Mutating a nanobody against an ArnR1-like winged helix-turn-helix protein

The target was an ArnR1-like winged helix-turn-helix domain-containing protein from Methanosarcinaceae.

Target sequence: MLEEDDLDHMIMAKPSERERVKMEHEFMHKAASHPVRRQLIKKIGAFGSTKDEIQQDTDIDDKLFKYHTEYLMNGDLLNLVNGKYFLTEKGLELLSNIN

Starting nanobody, numbered sequentially: EVQLVESGGRLVRTGGSLRLSCAASGDIFSIIALGWFRQAPGKEREVVAEILAARDGTWHADFVKGRFTISRDNAKNTVYLQMNSLKPEDTAVYYCAAATIDPGGETVIHWGQGTQVTVSS

The two are predicted to dock like this:
């Protein structure tokens, strides 16, 4: 049984460190590509914002707000602390790239 | 500890211009961003503009777009808000703010005491 080839196949099926870094960069790019997410990130900024502050003077309704904030929170770009949204360290990195 | 001292607020006419200054002192190397906020009577404090400490990134709220510009002078550890085409609705106390990250990874916000801007008709 050629288990060396099978082992190589198993190793190649798991993400390498280089592949993990590439996947994270692609996620960060995708996160910043949507206009609603770009607007959310900018409105939240480095100082944090409440839901009402974020939605003020925008076209972001509750449905869009929920979908995109959950997208960002699931990606470890955004936290909710005592009713205020804050960018994580990764989220601040994203903010710096879209400015 | 970070200290912020705002200056430059005064009475100006509609259409006028004004530059606010904020001098930062103390542990200034811990600052990740500086910003200007404002609070009008009966309203909540709102962000006006932000500038990132480590990069040239700036951001301005839509209601001041094209009229206000945040900038900084690293030699003086000072951030500025240039305000042009002022309107009565820009009347507010303007606050300088700094963001730092504590050892637990949480954002800590430091505030100045504010400077009053009043725009007359």
């Amino acid at each position: 049984m050629l288990e060396e080839d099978d082992l190589d196949h198993m190793i190649m099926a798991k993400p390498s460190e280089r592949e993990r870094v590439k996947m994270e960069h692609e996620f960060m790019h995708k996160a910043a590509s949507h206009p609603v997410r770009r607007q959310l990130i900018k409105k939240i900024g480095a100082f944090g914002s409440t839901k009402d502050e974020i939605q003020q003077d925008t076209d972001i309704d509750d449905k869009l707000f929920k979908y995109h904030t959950e997208y960002l929170m699931n990606g470890d770009l955004l936290n909710l602390v005592n009713g205020k949204y804050f960018l994580t360290e990764k989220g601040l990195e994203l903010l710096s790239n879209i400015n | 500890e970070v200290q912020l001292v705002e200056s430059g607020g005064r009475l100006v006419r509609t259409g006028g211009s004004l530059r606010l200054s904020c001098a930062a002192s103390g542990d200034i190397f811990s600052i990740i961003a500086l910003g200007w906020f404002r609070q009008a009577p009966g309203k909540e404090r709102e962000v006006v503009a932000e500038i990132l400490a480590a990069r040239d990134g700036t951001w301005h709220a839509d209601f001041v777009k094209g009229r206000f510009t945040i900038s900084r002078d690293n030699a003086k550890n000072t951030v500025y808000l240039q305000m042009n085409s002022l309107k009565p609705e820009d009347t507010a106390v303007y606050y300088c703010a700094a963001a730092t990250i504590d050892p637990g990874g949480e954002t800590v916000i430091h505030w100045g005491q504010g400077t009053q801007v009043t725009v007359s008709s």

All structures and changes in binding described here were predicted by computation, and none was measured.

1. The first variant changed nanobody alanine 97 to glutamate in CDR3, where the alanine rested against target Phe47. It came out behind the starting design in the prediction. No reliable binding pose emerged, possibly because a longer, charged side chain was a poor neighbour for the aromatic ring.

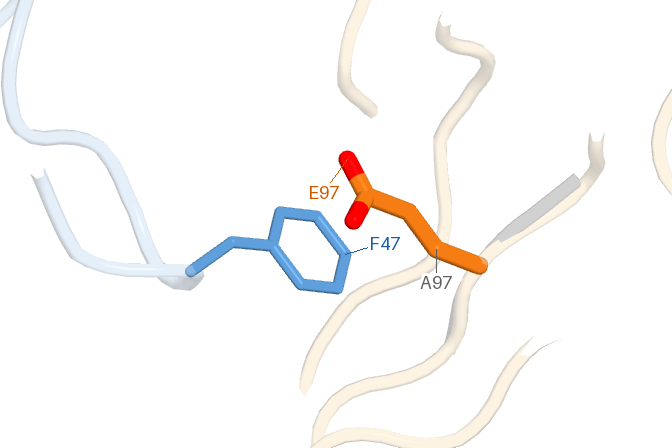
Alanine 97 to glutamate beside target Phe47, with the old side chain gray, the new one orange and target residues blue. Only one of the repeated predictions is pictured each time, with dashes for its possible hydrogen bonds; the description keeps to bonds found in a majority of the models.

2. Also in CDR3, the next mutation was isoleucine 101 to tyrosine. The isoleucine had no consistent contact with the target. This variant came out ahead in the prediction and became the best design so far. Tyr101 lay against target Glu89, suggesting that its ring reached a surface that isoleucine could not.

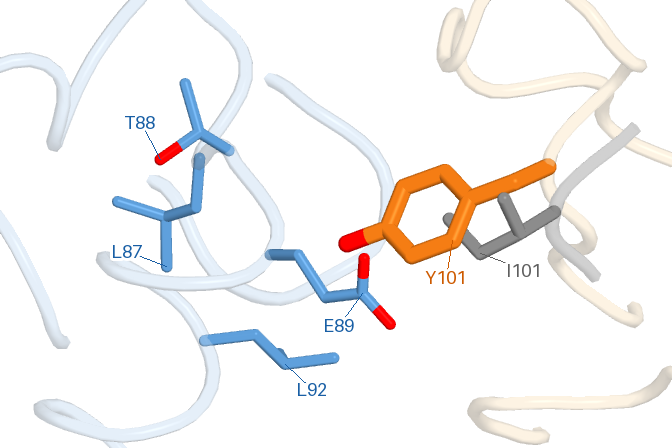
Isoleucine 101 to tyrosine, with target Leu87, Thr88, Glu89 and Leu92.

3. Mutating threonine 107 to isoleucine altered a CDR3 residue that touched target Phe86. The prediction put it behind the best design so far. Its placement on the target was uncertain, but threonine's compact shape or hydroxyl may have mattered more than added hydrophobic surface.

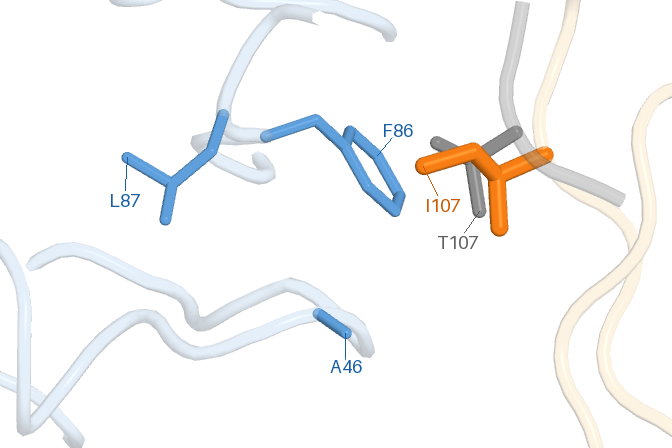
Threonine 107 to isoleucine, with target Ala46, Phe86 and Leu87.

4. In CDR1, leucine 34 to lysine replaced a side chain that only grazed target Phe47. The variant fell behind in the prediction and gave no dependable pose. So marginal a contact explained little; the leucine may instead have supported the nanobody's own core, where a charge would be costly.

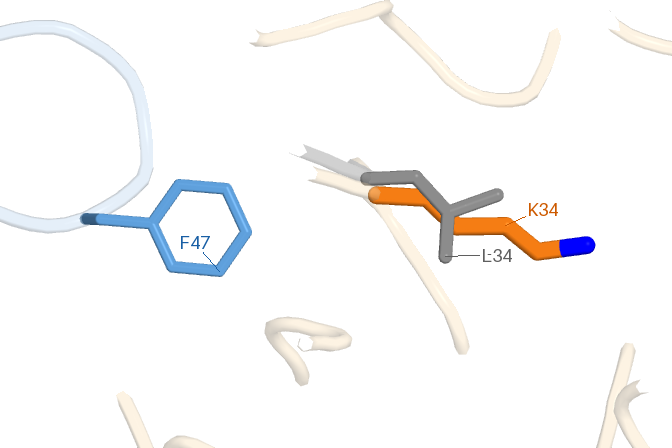
Leucine 34 to lysine, with target Phe47.

5. Tyrosine 101 to asparagine exchanged the CDR3 ring lying against target Glu89 for a short amide. It came out behind in the prediction. Asn101 made no lasting target contact, and nanobody Ile32 and Ala33 lost their contacts with target Leu92 and Phe47, respectively. A close approach of like charges, nanobody Glu44 and target Glu53, also disappeared, apparently without making up for the lost packing.

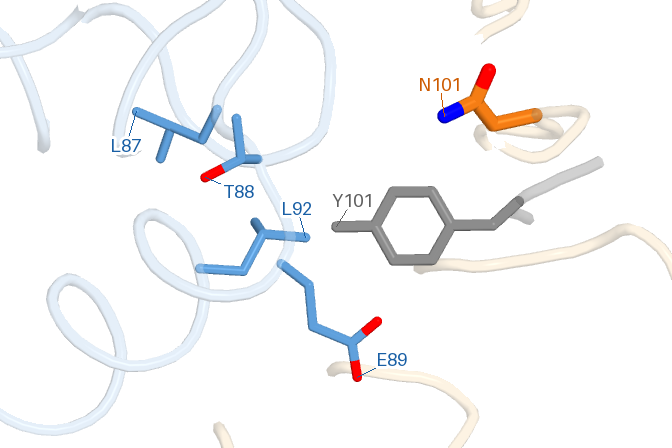
Tyrosine 101 to asparagine, with target Leu87, Thr88, Glu89 and Leu92.

6. In CDR2, glutamate 50 to leucine changed a residue that touched target Gly45 and Phe47 and hydrogen-bonded to the backbone of Ala46. The prediction left this variant far behind. The complex could not be modelled with confidence, but a likely cause was that leucine's side chain could not supply the hydrogen bond.

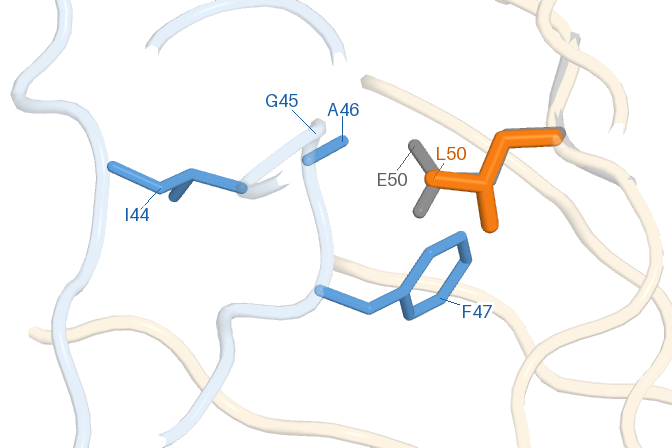
Glutamate 50 to leucine, laid onto the earlier design's pose, with target Ile44, Gly45, Ala46 and Phe47.

7. Arginine 55 to asparagine replaced a CDR2 residue that hydrogen-bonded to target Ser96 and Asn97. The variant came out far ahead in the prediction, and Asn55 was carried forward with Tyr101. The asparagine bonded to the backbone of target Ser96. Nanobody Tyr101 gained hydrogen bonds to the backbones of target Leu87 and Thr88, plus packing against Thr88, while nanobody Glu50 lost contact with target Gly45. The shorter side chain may have let the whole nanobody settle more favorably.

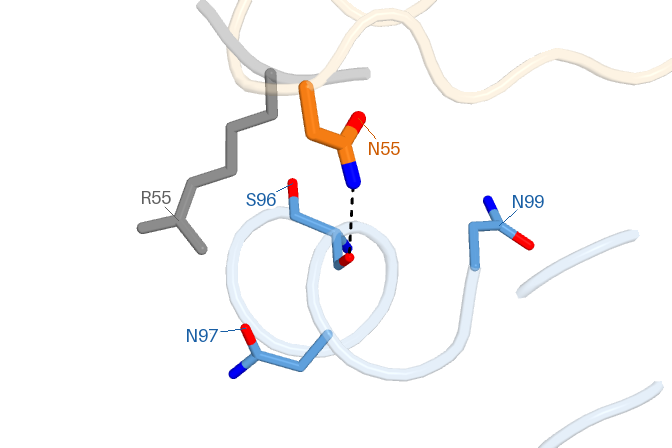
Arginine 55 to asparagine, with target Ser96, Asn97 and Asn99.

8. Next came tyrosine 101 to glutamate. Besides bonding to the target backbone, the tyrosine now touched target Thr88, Glu89 and Leu92. In the prediction, the variant finished far behind the best design so far. Glu101 held no steady contact, and nanobody Ile32 parted from target Leu92, although nanobody Trp59 met target Lys42. Losing the ring probably hurt, perhaps compounded by repulsion from target Glu89.

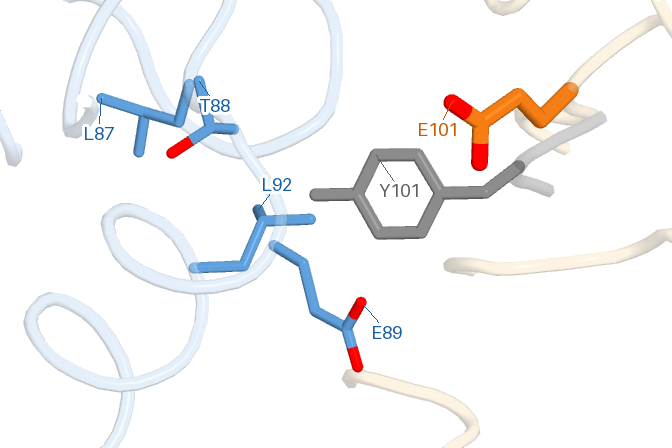
Tyrosine 101 to glutamate, with target Leu87, Thr88, Glu89 and Leu92.

9. Alanine 97 to phenylalanine put a ring where a CDR3 methyl group had touched target Phe47. It came out far behind in the prediction, with no trustworthy pose. Aromatic rings can stack well, but this position probably lacked room for one.

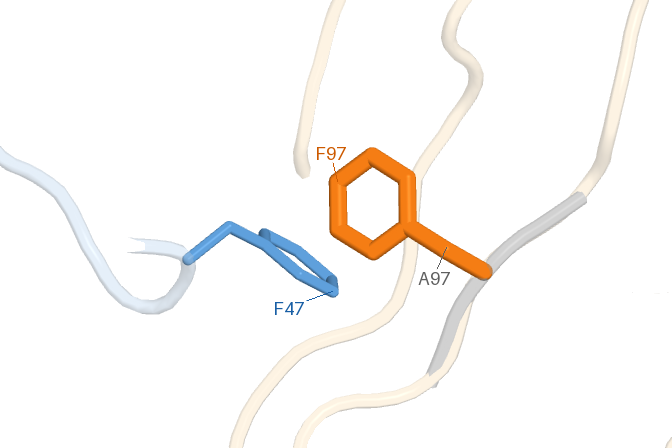
Alanine 97 to phenylalanine, laid onto the earlier design's pose, with target Phe47.

10. Alanine 99 to leucine changed another CDR3 residue in contact with target Phe47. The prediction placed the variant far behind. Leu99 still touched that ring, and nanobody Glu50 gained packing against target Ala46, but nanobody Tyr101 lost both backbone hydrogen bonds and its packing against target Thr88. The extra bulk seemed to have shifted the nearby tyrosine.

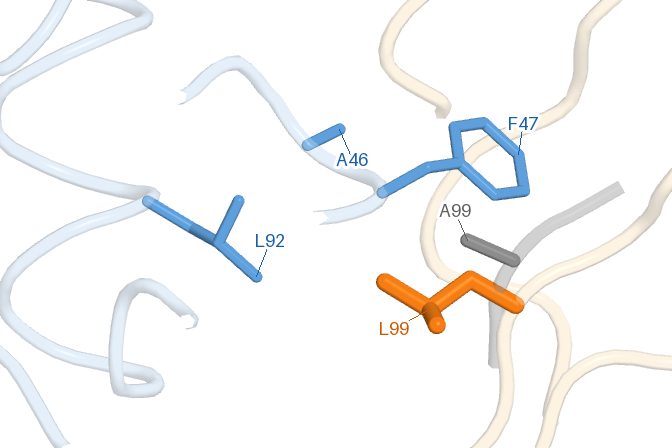
Alanine 99 to leucine, with target Ala46, Phe47 and Leu92.

11. Threonine 107 to asparagine swapped one polar residue for another at the CDR3 contact with target Phe86. This variant ended far behind in the prediction. Asn107 still lay against Phe86, so the contacts did not explain the result.

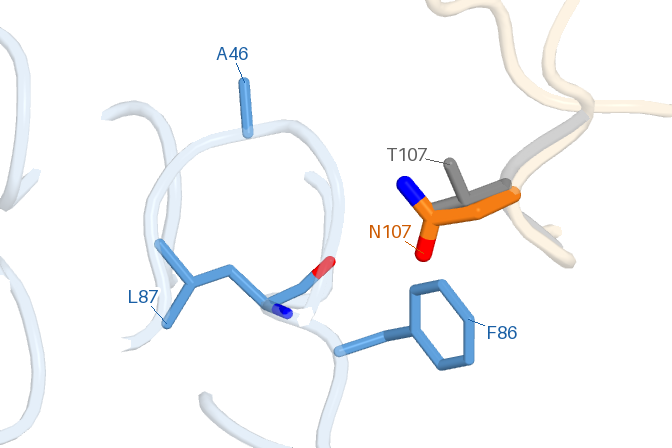
Threonine 107 to asparagine, with target Ala46, Phe86 and Leu87.

12. In CDR1, alanine 33 to valine added two methyl groups to a residue touching target Phe47. The variant came out far behind in the prediction. No convincing pose was found; the space beside the ring was plausibly too tight for a branched side chain.

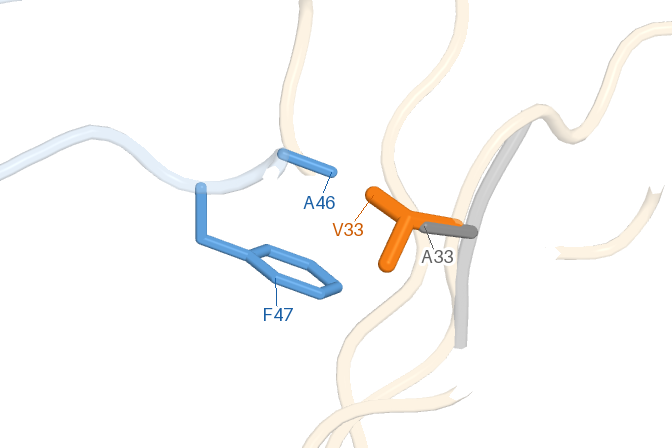
Alanine 33 to valine, laid onto the earlier design's pose, with target Ala46 and Phe47.

13. Alanine 97 to valine made the same exchange at a CDR3 contact with target Phe47. In the prediction it fell behind the best design so far. Val97 kept the contact but added no others. Taken with glutamate and phenylalanine, this suggested that the position suited a very small residue.

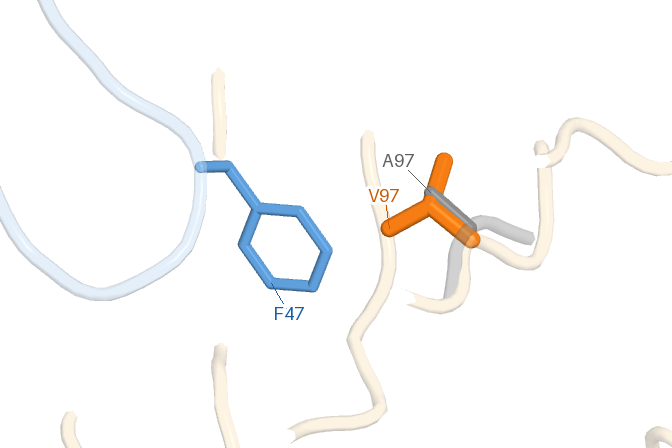
Alanine 97 to valine, with target Phe47.

14. Alanine 99 to phenylalanine replaced a CDR3 methyl group resting on target Phe47. The prediction had it far behind and offered no reliable pose. As with leucine at this position, crowding was the likely reason.

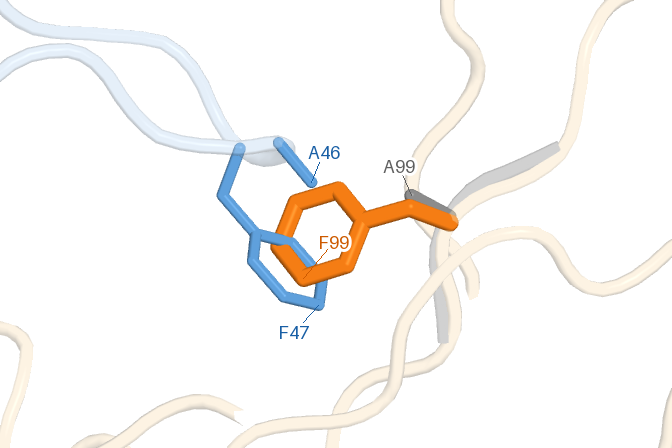
Alanine 99 to phenylalanine, laid onto the earlier design's pose, with target Ala46 and Phe47.

15. Isoleucine 32 to valine shortened by one carbon a CDR1 side chain that touched target Leu92. The variant came out ahead in the prediction, so Val32 joined Asn55 and Tyr101 in the best design so far. Valine kept the same partner. It may have fitted more comfortably, though the contacts showed no clear reason.

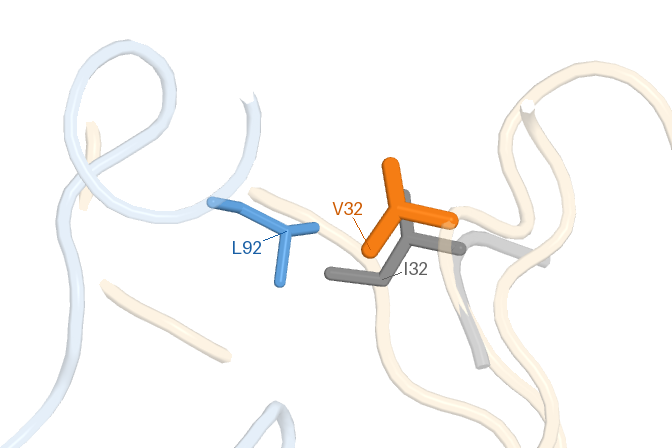
Isoleucine 32 to valine, with target Leu92.

16. Isoleucine 28 to threonine changed a CDR1 residue with no persistent target contact. It came out about level in the prediction and was not kept. Thr28 did not engage the target either, which probably explained why the change mattered so little.

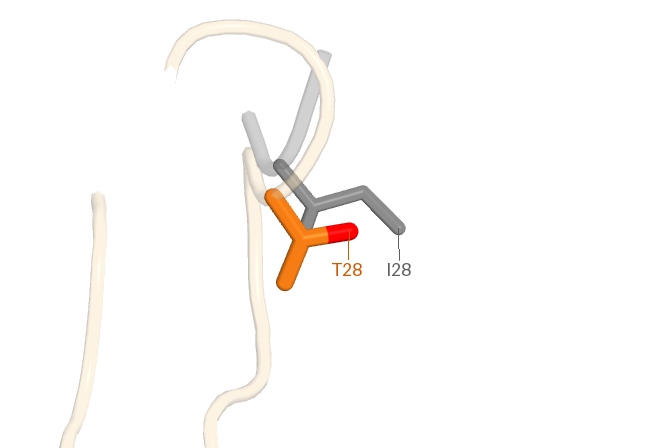
Isoleucine 28 to threonine, with no target residue near enough to be drawn.

17. Threonine 107 to glutamine lengthened the CDR3 side chain that met target Phe86. This variant came out behind in the prediction. Gln107 kept that contact and hydrogen-bonded to the backbone of target Ala46, which nanobody Glu50 now also packed against, but nanobody Tyr101 lost touch with target Leu92. Since isoleucine and asparagine had also trailed, threonine's compact shape may have been worth more than an added bond.

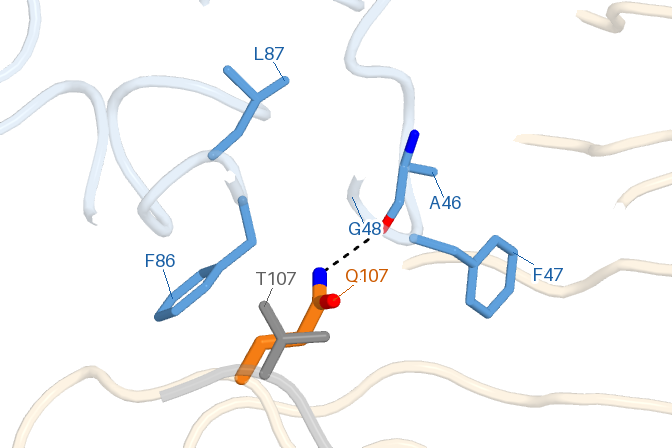
Threonine 107 to glutamine, with target Ala46, Phe47, Gly48, Phe86 and Leu87.

The best design overall combined isoleucine 32 to valine, arginine 55 to asparagine and isoleucine 101 to tyrosine. It came out far ahead of the starting nanobody in the prediction, with a confidently modelled interface.

Final nanobody: EVQLVESGGRLVRTGGSLRLSCAASGDIFSIVALGWFRQAPGKEREVVAEILAANDGTWHADFVKGRFTISRDNAKNTVYLQMNSLKPEDTAVYYCAAATYDPGGETVIHWGQGTQVTVSS

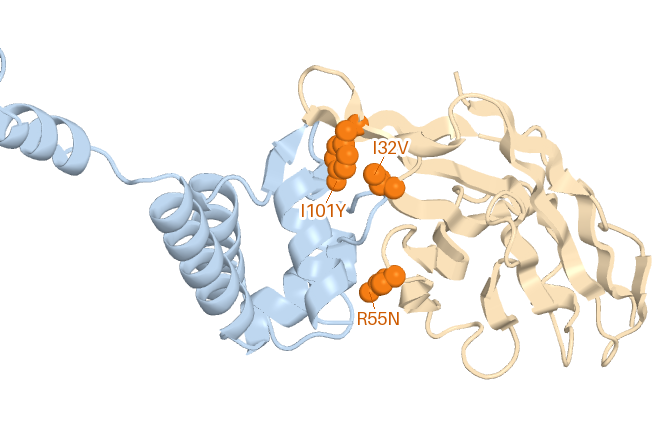
The final complex, with the target pale blue, the nanobody pale orange and the side chains that differ from the start as orange spheres.

Against this target, the predictions favored a close fit around its Phe47, made by nanobody Ala33, Phe37, Glu50, Ala97, Ala99 and Ile109. The three alanines were best left small, as every larger replacement fell behind. Glutamate, which bonded to the backbone of target Ala46, was much preferred to leucine at position 50. Nanobody Phe37 and Ile109 were never varied, nor was Leu52, which touched target Leu95 and Ser96.

Around that centre, the predictions favored tyrosine at nanobody position 101, bonding to the backbone of target Leu87 and Thr88 and lying against Thr88, Glu89 and Leu92. They also preferred a short, neutral asparagine at 55 for the backbone of target Ser96, valine at 32 against target Leu92, and threonine at 107 against target Phe86. They argued against adding bulk or new charges around target Phe47, trading the tyrosine ring for a shorter polar group, or enlarging the threonine.